# Mutations in a nanobody designed against a DUF192 protein

The target was a DUF192 domain-containing protein from Balneolaceae.

Target sequence: MNIKNKIYMLRYSLLILSLLVAACNGKGNEQSEQSESRQLDYTATVTFLDSSEQEIVTVRSAIADDDNSRSEGLMNVQNMPEDAGMLFIFDDETPRSFWMANTPLSLDILFVNSEMEIVRIHRNTSPYSHENIVSETPAKYVVEVNAGFTLNHDIREGMMIEYSLDSPQ

Starting nanobody, numbered sequentially rather than by an antibody scheme: EVQLQASGGGLVQAGGSLRLSCAASRSISDFLYSGWYRQAPGKQRELVASIFSDGTTNYPDSVKGRFAISRDNAENTVYLQMNSLKPEDTAVYYCNTVDRQMRLFWGQGTQVTVSS

Structure prediction before any mutation:
């Protein structure tokens, strides 16, 4: 096989590689460029306390404290670290309703009253569901974490939380 | 406080249509979510249609293609168009809404009865 035949075989190899790159590029990159994944700034710490008010576990939390951030929540968040979550802060204490619309993660959703007591937990919420997820009891805060978190750490209604706002960097 | 008034129920023959209305005491442009639910005797309440403030809608498979939810901001009303009705659609229908503070409000039910 002379040098010209090797060059032709290399050119065919490059075409095959081109086709693979184009196929991957055509699907993966276009979906990525349309912002299918959203990134969060984790600027708070939520601490879960047991019935003796001893620390069980902490999560790093994004903050939702205005109408826009609360309504967006974890919509379009494809990945959240196992030790992360979102803390919703409301101005008043009333019964709340949440949903999983545009929410690809399965979540545990905790409703918390103004005394920092967990009053309702909805575990393993269905991604993309439009069903109302309600507190029934008045809540001033909501904590959202990855599904399974509350079971894995034995977090139950009637337990307390604390939170602190860290300075964002 | 939001008051919701659901209406438009009644008796209809199978294959017929009804349009339900959910009139709100406040502008519906302030609502993030509106939904229609139904409850047949001895069954749990189930979602049949929802619409978000961005116009996105959702339906369970049991009614998809037959039911349509819509909004009219000028009339402060959310509608449920129900086509190709079946006896299985017989239920009390309820509307609800969620405002920007995530507060949930329910309307009273309206009876829909589909005769075979």
């Amino acid at each position: 096989m002379n040098i010209k035949n090797k060059i032709y075989m290399l050119r065919y190899s490059l075409l095959i590689l081109s086709l693979l790159v184009a196929a991957c590029n055509g699907k993966g990159n276009e979906q990525s460029e349309q912002s299918e994944s959203r990134q969060l700034d984790y600027t708070a710490t939520v601490t879960f306390l047991d019935s003796s008010e001893q620390e069980i576990v902490t999560v790093r939390s994004a903050i939702a404290d205005d109408d826009n951030s609360r309504s967006e929540g974890l919509m379009n968040v494809q990945n959240m670290p196992e030790d992360a979550g979102m803390l919703f802060i409301f101005d008043d204490e009333t019964p709340r309703s949440f949903w999983m619309a545009n929410t690809p993660l399965s979540l545990d959703i905790l409703f918390v009253n103004s005394e920092m007591e967990i009053v309702r937990i909805h575990r393993n919420t269905s991604p993309y569901s439009h069903e109302n997820i309600v507190s029934e009891t008045p809540a001033k805060y909501v904590v959202e974490v990855n599904a399974g978190f509350t079971l894995n750490h034995d977090i139950r209604e009637g337990m307390m939380i604390e939170y602190s706002l860290d300075s964002p960097q | 406080e939001v008051q919701l008034q659901a209406s438009g129920g009644g008796l209809v023959q199978a294959g017929g249509s009804l349009r339900l209305s959910c009139a709100a005491s406040r502008s519906i442009s302030d609502f993030l979510y509106s939904g229609w639910y139904r409850q047949a005797p001895g069954k749990q309440r189930e979602l049949v249609a929802s619409i978000f403030s961005d116009g996105t809608t959702n339906y369970p498979d049991s009614v998809k293609g037959r039911f349509a939810i819509s909004r009219d901001n000028a009339e402060n009303t959310v509608y449920l168009q129900m086509n190709s009705l079946k006896p299985e659609d017989t239920a009390v229908y309820y509307c609800n809404t969620v405002d920007r503070q995530m507060r949930l409000f329910w309307g009273q039910g309206t009876q829909v009865t589909v005769s075979s």

All structures were predicted, and every verdict on binding was computed from them rather than measured.

## Trial 1: methionine 102 to aspartate, leucine 104 to histidine

Placing aspartate and histidine in the nanobody's CDR3 made a far poorer predicted binder than the starting design. Met102 had packed against the target's Arg70, Ser71, Phe90, Phe98 and Trp99 and shared a backbone hydrogen bond with its Ser97, which Leu104 also touched. The variant could not be placed reliably. Burying a charge among aromatic rings was plausibly costly, although neither mutation was tested alone.

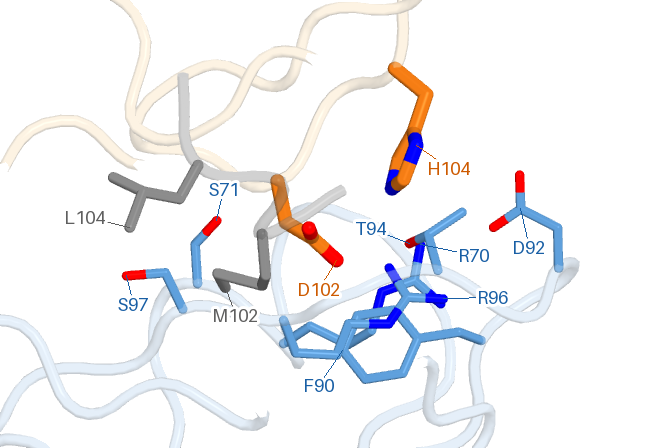
Methionine 102 to aspartate and leucine 104 to histidine near target Arg70, Phe90 and Ser97, with old side chains gray, new ones orange and target residues blue. Only one of the repeated predictions is pictured each time, with dashes for its possible hydrogen bonds; the description keeps to bonds found in a majority of the models.

## Trial 2: serine 50 to phenylalanine

Phenylalanine at this CDR2 position left predicted binding about the same. The ring rested on target His130, which serine had only grazed, but binder Leu32, Tyr33 and Val98 lost packing against target Trp99, Asn132 and Ser97, respectively. Gain and losses may have cancelled, and the starting design remained the running best.

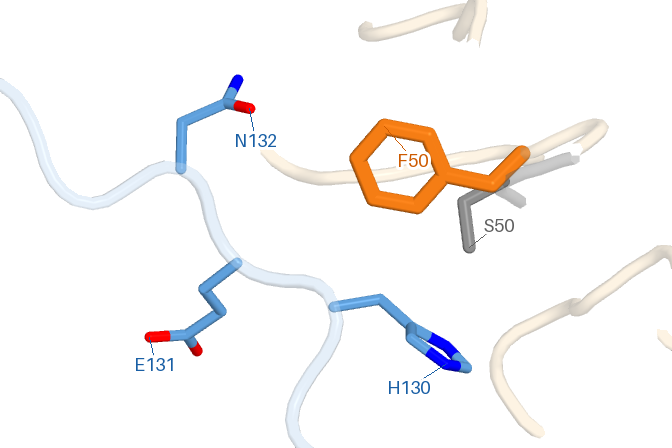
Serine 50 to phenylalanine beside target His130, Glu131 and Asn132.

## Trial 3: arginine 100 to phenylalanine

Exchanging this CDR3 arginine for phenylalanine was expected to help, and the variant became the running best. Despite its opposite charge, arginine had scarcely reached Asp67 in a target helix, whereas phenylalanine packed against it. A close-fitting ring apparently offered more than a flexible, unpaired charge.

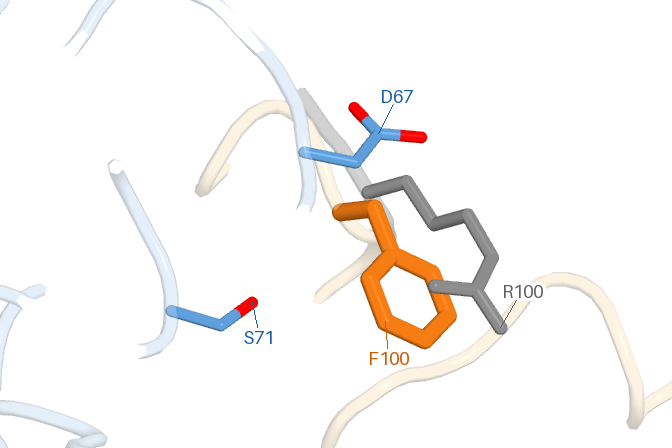
Arginine 100 to phenylalanine near target Asp67 and Ser71, with the old binder laid onto the new pose.

## Trial 4: methionine 102 to tryptophan

Tryptophan at 102 was expected to hurt greatly and was not kept. Methionine had fitted between the target's helix and its Phe90, Phe98 and Trp99, but the variant had no dependable binding arrangement. This single mutation suggested a site too small for a rigid double ring.

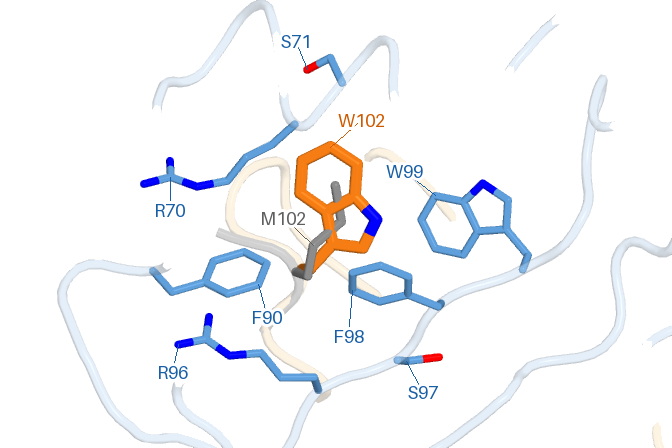
Methionine 102 to tryptophan among target Arg70, Phe90, Phe98 and Trp99.

## Trial 5: leucine 32 to arginine, phenylalanine 100 to lysine, methionine 102 to asparagine, leucine 104 to phenylalanine

These four mutations, one in CDR1 and three in CDR3, gave a much poorer predicted binder and were discarded. Leu32 had brushed target Ser71, Phe100 and Leu104 had covered target Asp67 and Ser97, and Met102 had filled the aromatic site. No trustworthy complex emerged. Making three hydrophobic residues polar or charged probably removed too much packing, but individual effects could not be separated.

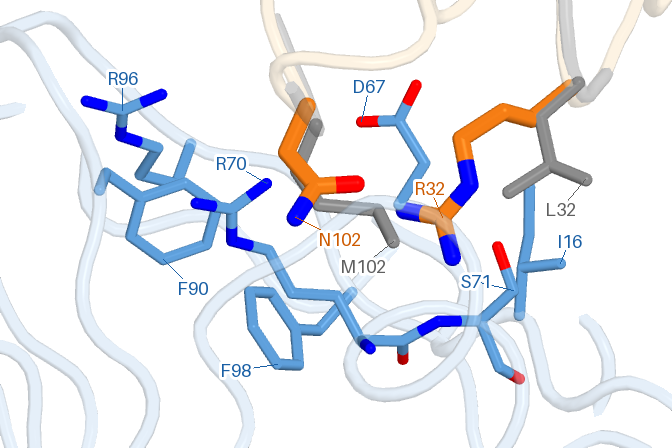
Methionine 102 to asparagine and leucine 32 to arginine near target Arg70, Ser71 and Phe90, with the variant laid onto the earlier pose.

## Trial 6: leucine 104 to tryptophan

With tryptophan at 104, the nanobody was a poorer predicted binder, so leucine stayed. The ring kept leucine's contact with target Ser97 and reached Val134, while binder Phe100 gained packing on target Ser71 and Gln101 gained hydrogen bonds to target Asp91. These added contacts did not explain the decline.

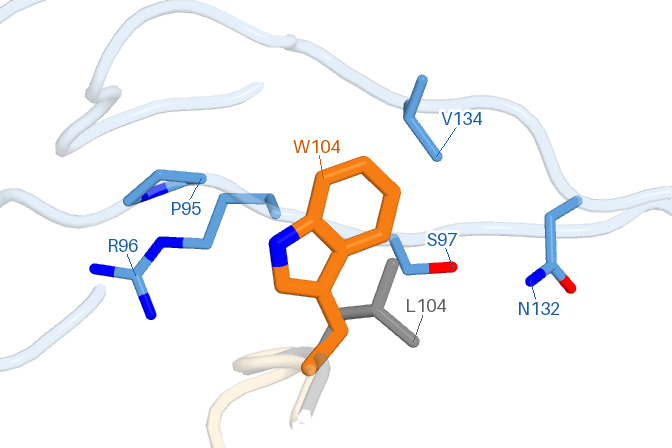
Leucine 104 to tryptophan beside target Ser97 and Val134.

## Trial 7: asparagine 58 to threonine, glutamine 101 to tyrosine

Threonine in CDR2 together with tyrosine in CDR3 was expected to hurt severely, and neither was retained. Asn58 had lain against target His130, and Gln101 had hydrogen-bonded to target Asp67 and, through the backbone, Arg96. The variant's position on the target was uncertain. Tyrosine may have been too bulky for that polar site, though threonine could also have been responsible.

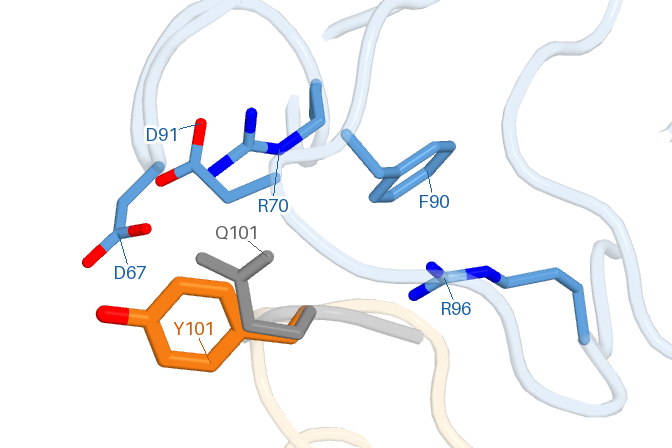
Glutamine 101 to tyrosine near target Asp67, Asp91 and Arg96.

## Trial 8: serine 34 to asparagine, threonine 56 to isoleucine

Asparagine in CDR1 and isoleucine in CDR2 made little difference to predicted binding and were not carried forward. Neither position touched the target consistently before or after, which probably accounted for the tolerance.

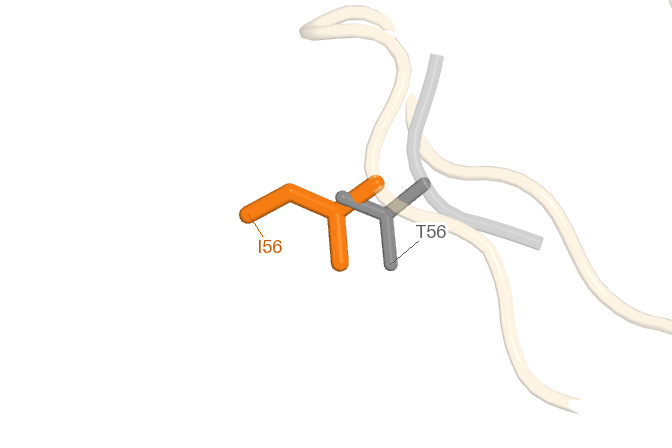
Threonine 56 to isoleucine, with no target residue close enough to draw.

## Trial 9: tyrosine 33 to phenylalanine, leucine 104 to glycine

Trimming these CDR1 and CDR3 side chains was predicted to be roughly neutral, leaving the running best unchanged. Phe33 packed against target Trp99 as tyrosine had. Gly104 gave up the contact with target Ser97, while Gln101 gained a hydrogen bond to target Asp91. Neither the tyrosine hydroxyl nor the leucine side chain seemed essential.

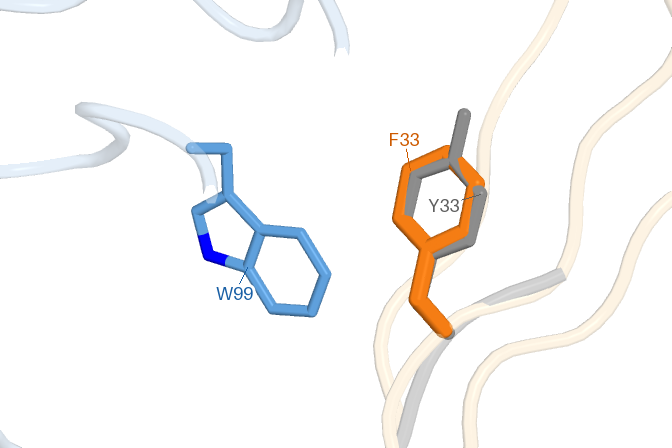
Tyrosine 33 to phenylalanine beside target Trp99, with the old binder laid onto the new pose.

## Trial 10: tyrosine 33 to tryptophan

Tryptophan at 33 produced a better predicted binder, which became the running best. It preserved the packing on target Trp99 and extended to Asn132, and the binder's framework Tyr37 gained a hydrogen bond to target Glu131. The broader ring probably covered this loop surface more fully.

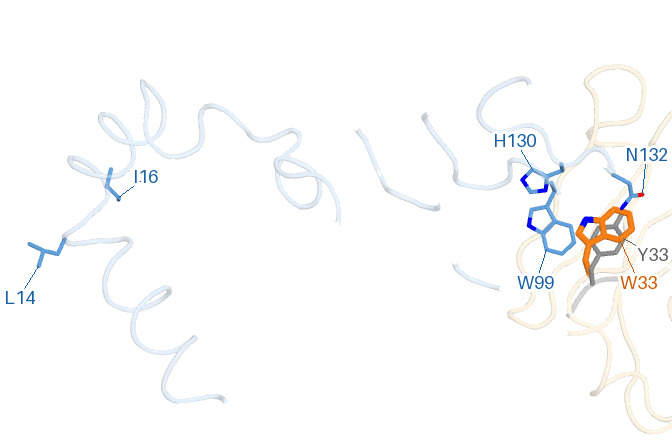
Tyrosine 33 to tryptophan near target Trp99, His130 and Asn132.

## Trial 11: tryptophan 33 to phenylalanine, glutamine 101 to arginine

Combining Phe33 with Arg101 was expected to hurt, and both were dropped. Phe33 held target Trp99 but lost Asn132, and binder Tyr37 lost its contacts with target Glu131 and Asn132. Where glutamine had hydrogen-bonded to target Asp67, arginine formed salt bridges with Asp67 and Asp91 but approached the target's positively charged Arg70. The smaller ring, charge repulsion or both may have outweighed those bridges.

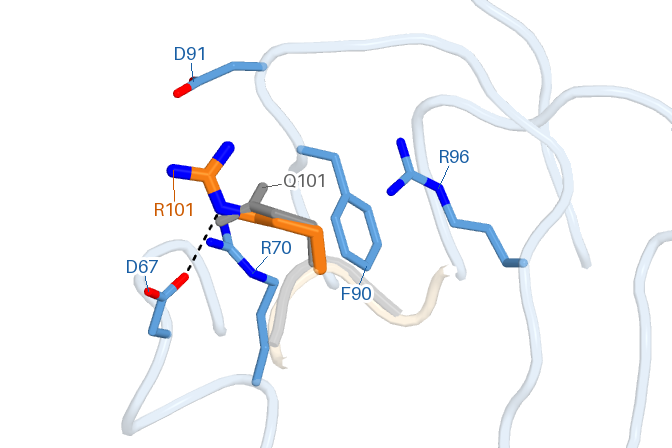
Glutamine 101 to arginine among target Asp67, Arg70 and Asp91.

## Trial 12: serine 50 to asparagine

A poorer predicted binder resulted from asparagine at 50, so serine remained. In this running best, Ser50 hydrogen-bonded to target His130, which asparagine hardly touched. Binder Leu32 also lost its packing on target Trp99, and Tyr37 its hydrogen bonds to target Glu131 and Asn132. Asparagine apparently supplied neither serine's bond nor the compensating packing seen with phenylalanine.

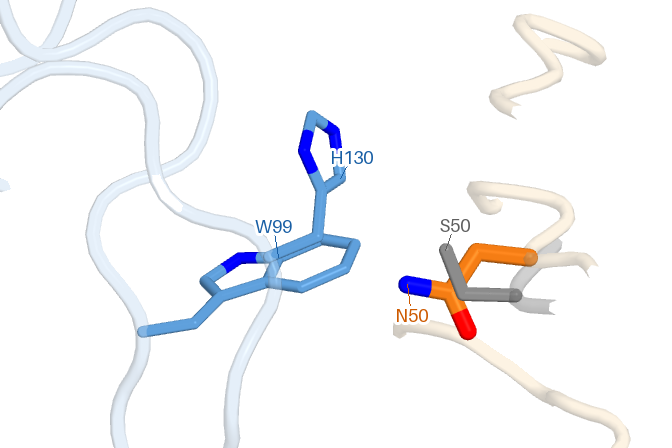
Serine 50 to asparagine beside target Trp99 and His130.

## Trial 13: serine 34 to methionine, asparagine 58 to tyrosine

Predicted binding was essentially unchanged by Met34 and Tyr58, and the pair was not adopted. Position 34 still made no steady target contact. Tyr58 lay against target His130 as asparagine had, while binder Phe52 lost its contact there, so one ring may simply have replaced another.

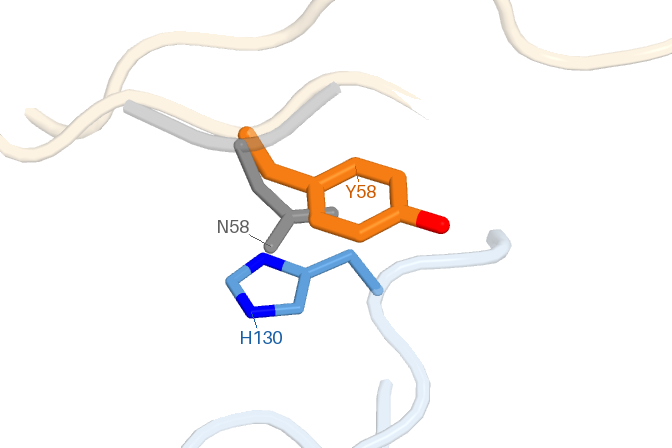
Asparagine 58 to tyrosine beside target His130.

## Trial 14: arginine 103 to histidine

Histidine at this CDR3 position was expected to hurt, and arginine was retained. Arg103 had formed a salt bridge with target Asp92 and packed against Thr94. Histidine kept that packing and hydrogen-bonded to target Asp92, Thr94 and Arg96, but bonds from a mostly neutral ring seemingly could not replace the charge pair.

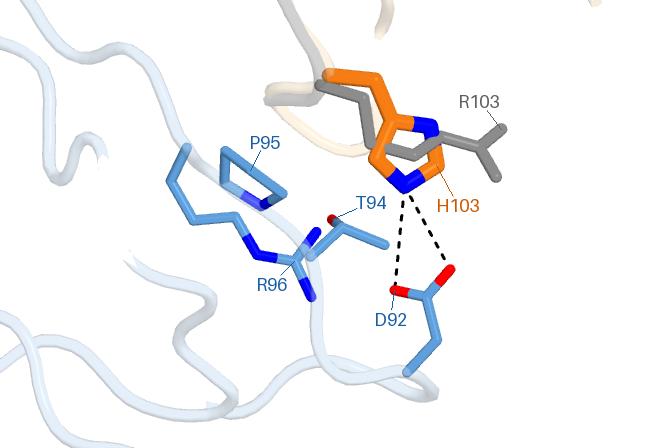
Arginine 103 to histidine near target Asp92, Thr94 and Arg96.

## Trial 15: isoleucine 28 to leucine, serine 34 to leucine, asparagine 58 to tyrosine, leucine 104 to proline

Together, these mutations across the three CDRs made a better predicted binder, and all entered the running best. Positions 28 and 34 still lacked steady contacts, and Tyr58 maintained packing on target His130. Pro104 touched target Arg96 as well as Ser97. Gln101 gained packing and hydrogen bonds with target Asp91, although Trp33 and Tyr37 lost contacts at the target's Glu131–Asn132 segment. Proline may have stiffened CDR3 in a suitable shape, but no variant isolated it.

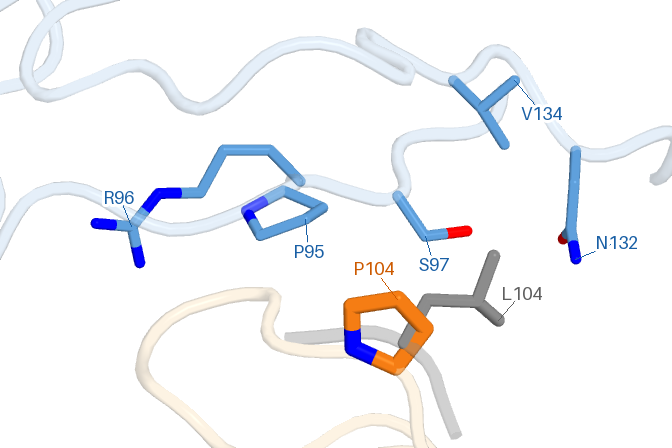
Leucine 104 to proline beside target Pro95, Arg96 and Ser97.

## Trial 16: leucine 28 to isoleucine, methionine 102 to histidine

Restoring Ile28 while introducing His102 was expected to help, and both were kept. Position 28 again had no steady contact. Histidine preserved methionine's packing on target Arg70, Phe90 and Phe98 and its backbone pairing with Ser97. It added packing on target Trp99 and hydrogen bonds to the backbones of Arg70 and Ser97. A compact ring with polar nitrogens plausibly suited this site, although histidine was not tested alone.

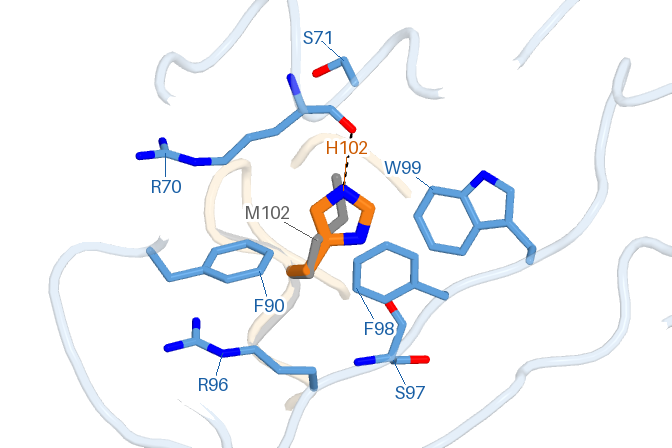
Methionine 102 to histidine among target Arg70, Phe90, Ser97, Phe98 and Trp99.

## What the predictions favored

The design from trial 16 was the best overall, a far better predicted binder than the start, with a confidently modelled interface. It differed by Trp33, Leu34, Tyr58, Phe100, His102 and Pro104.

Final sequence: EVQLQASGGGLVQAGGSLRLSCAASRSISDFLWLGWYRQAPGKQRELVASIFSDGTTYYPDSVKGRFAISRDNAENTVYLQMNSLKPEDTAVYYCNTVDFQHRPFWGQGTQVTVSS

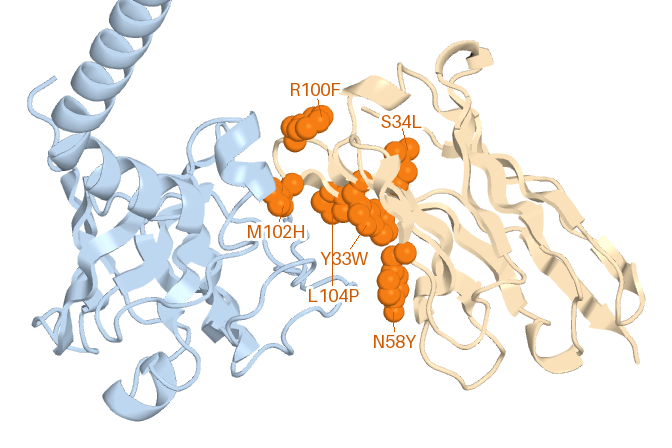
The final complex, with the target pale blue, the binder pale orange and side chains that differ from the start as orange spheres.

CDR3 carried much of the modelled interface. The predictions favored a medium-sized residue at 102, with histidine in the best design, fitting among target Phe90, Phe98 and Trp99 while pairing with the Ser97 backbone. Around it they favored phenylalanine at 100 against target Asp67, glutamine at 101 bonding to target Asp91, and arginine at 103 opposite target Asp92. Position 104 accommodated compact residues such as proline.

Outside CDR3, a large aromatic at 33 was preferred against target Trp99, which binder Leu32, Phe52 and Val98 also covered. Binder Tyr37 and Asn96 supplied hydrogen bonds to target Asn132, and either asparagine or tyrosine at 58 covered target His130. Positions 28, 34 and 56 appeared to matter little.

The predictions disfavored tryptophan at 102 or 104, histidine at 103 and asparagine at 50. Aspartate or asparagine at 102 and tyrosine or arginine at 101 were also suspect, though tested only in combinations. Extra contacts alone did not ensure a better predicted binder.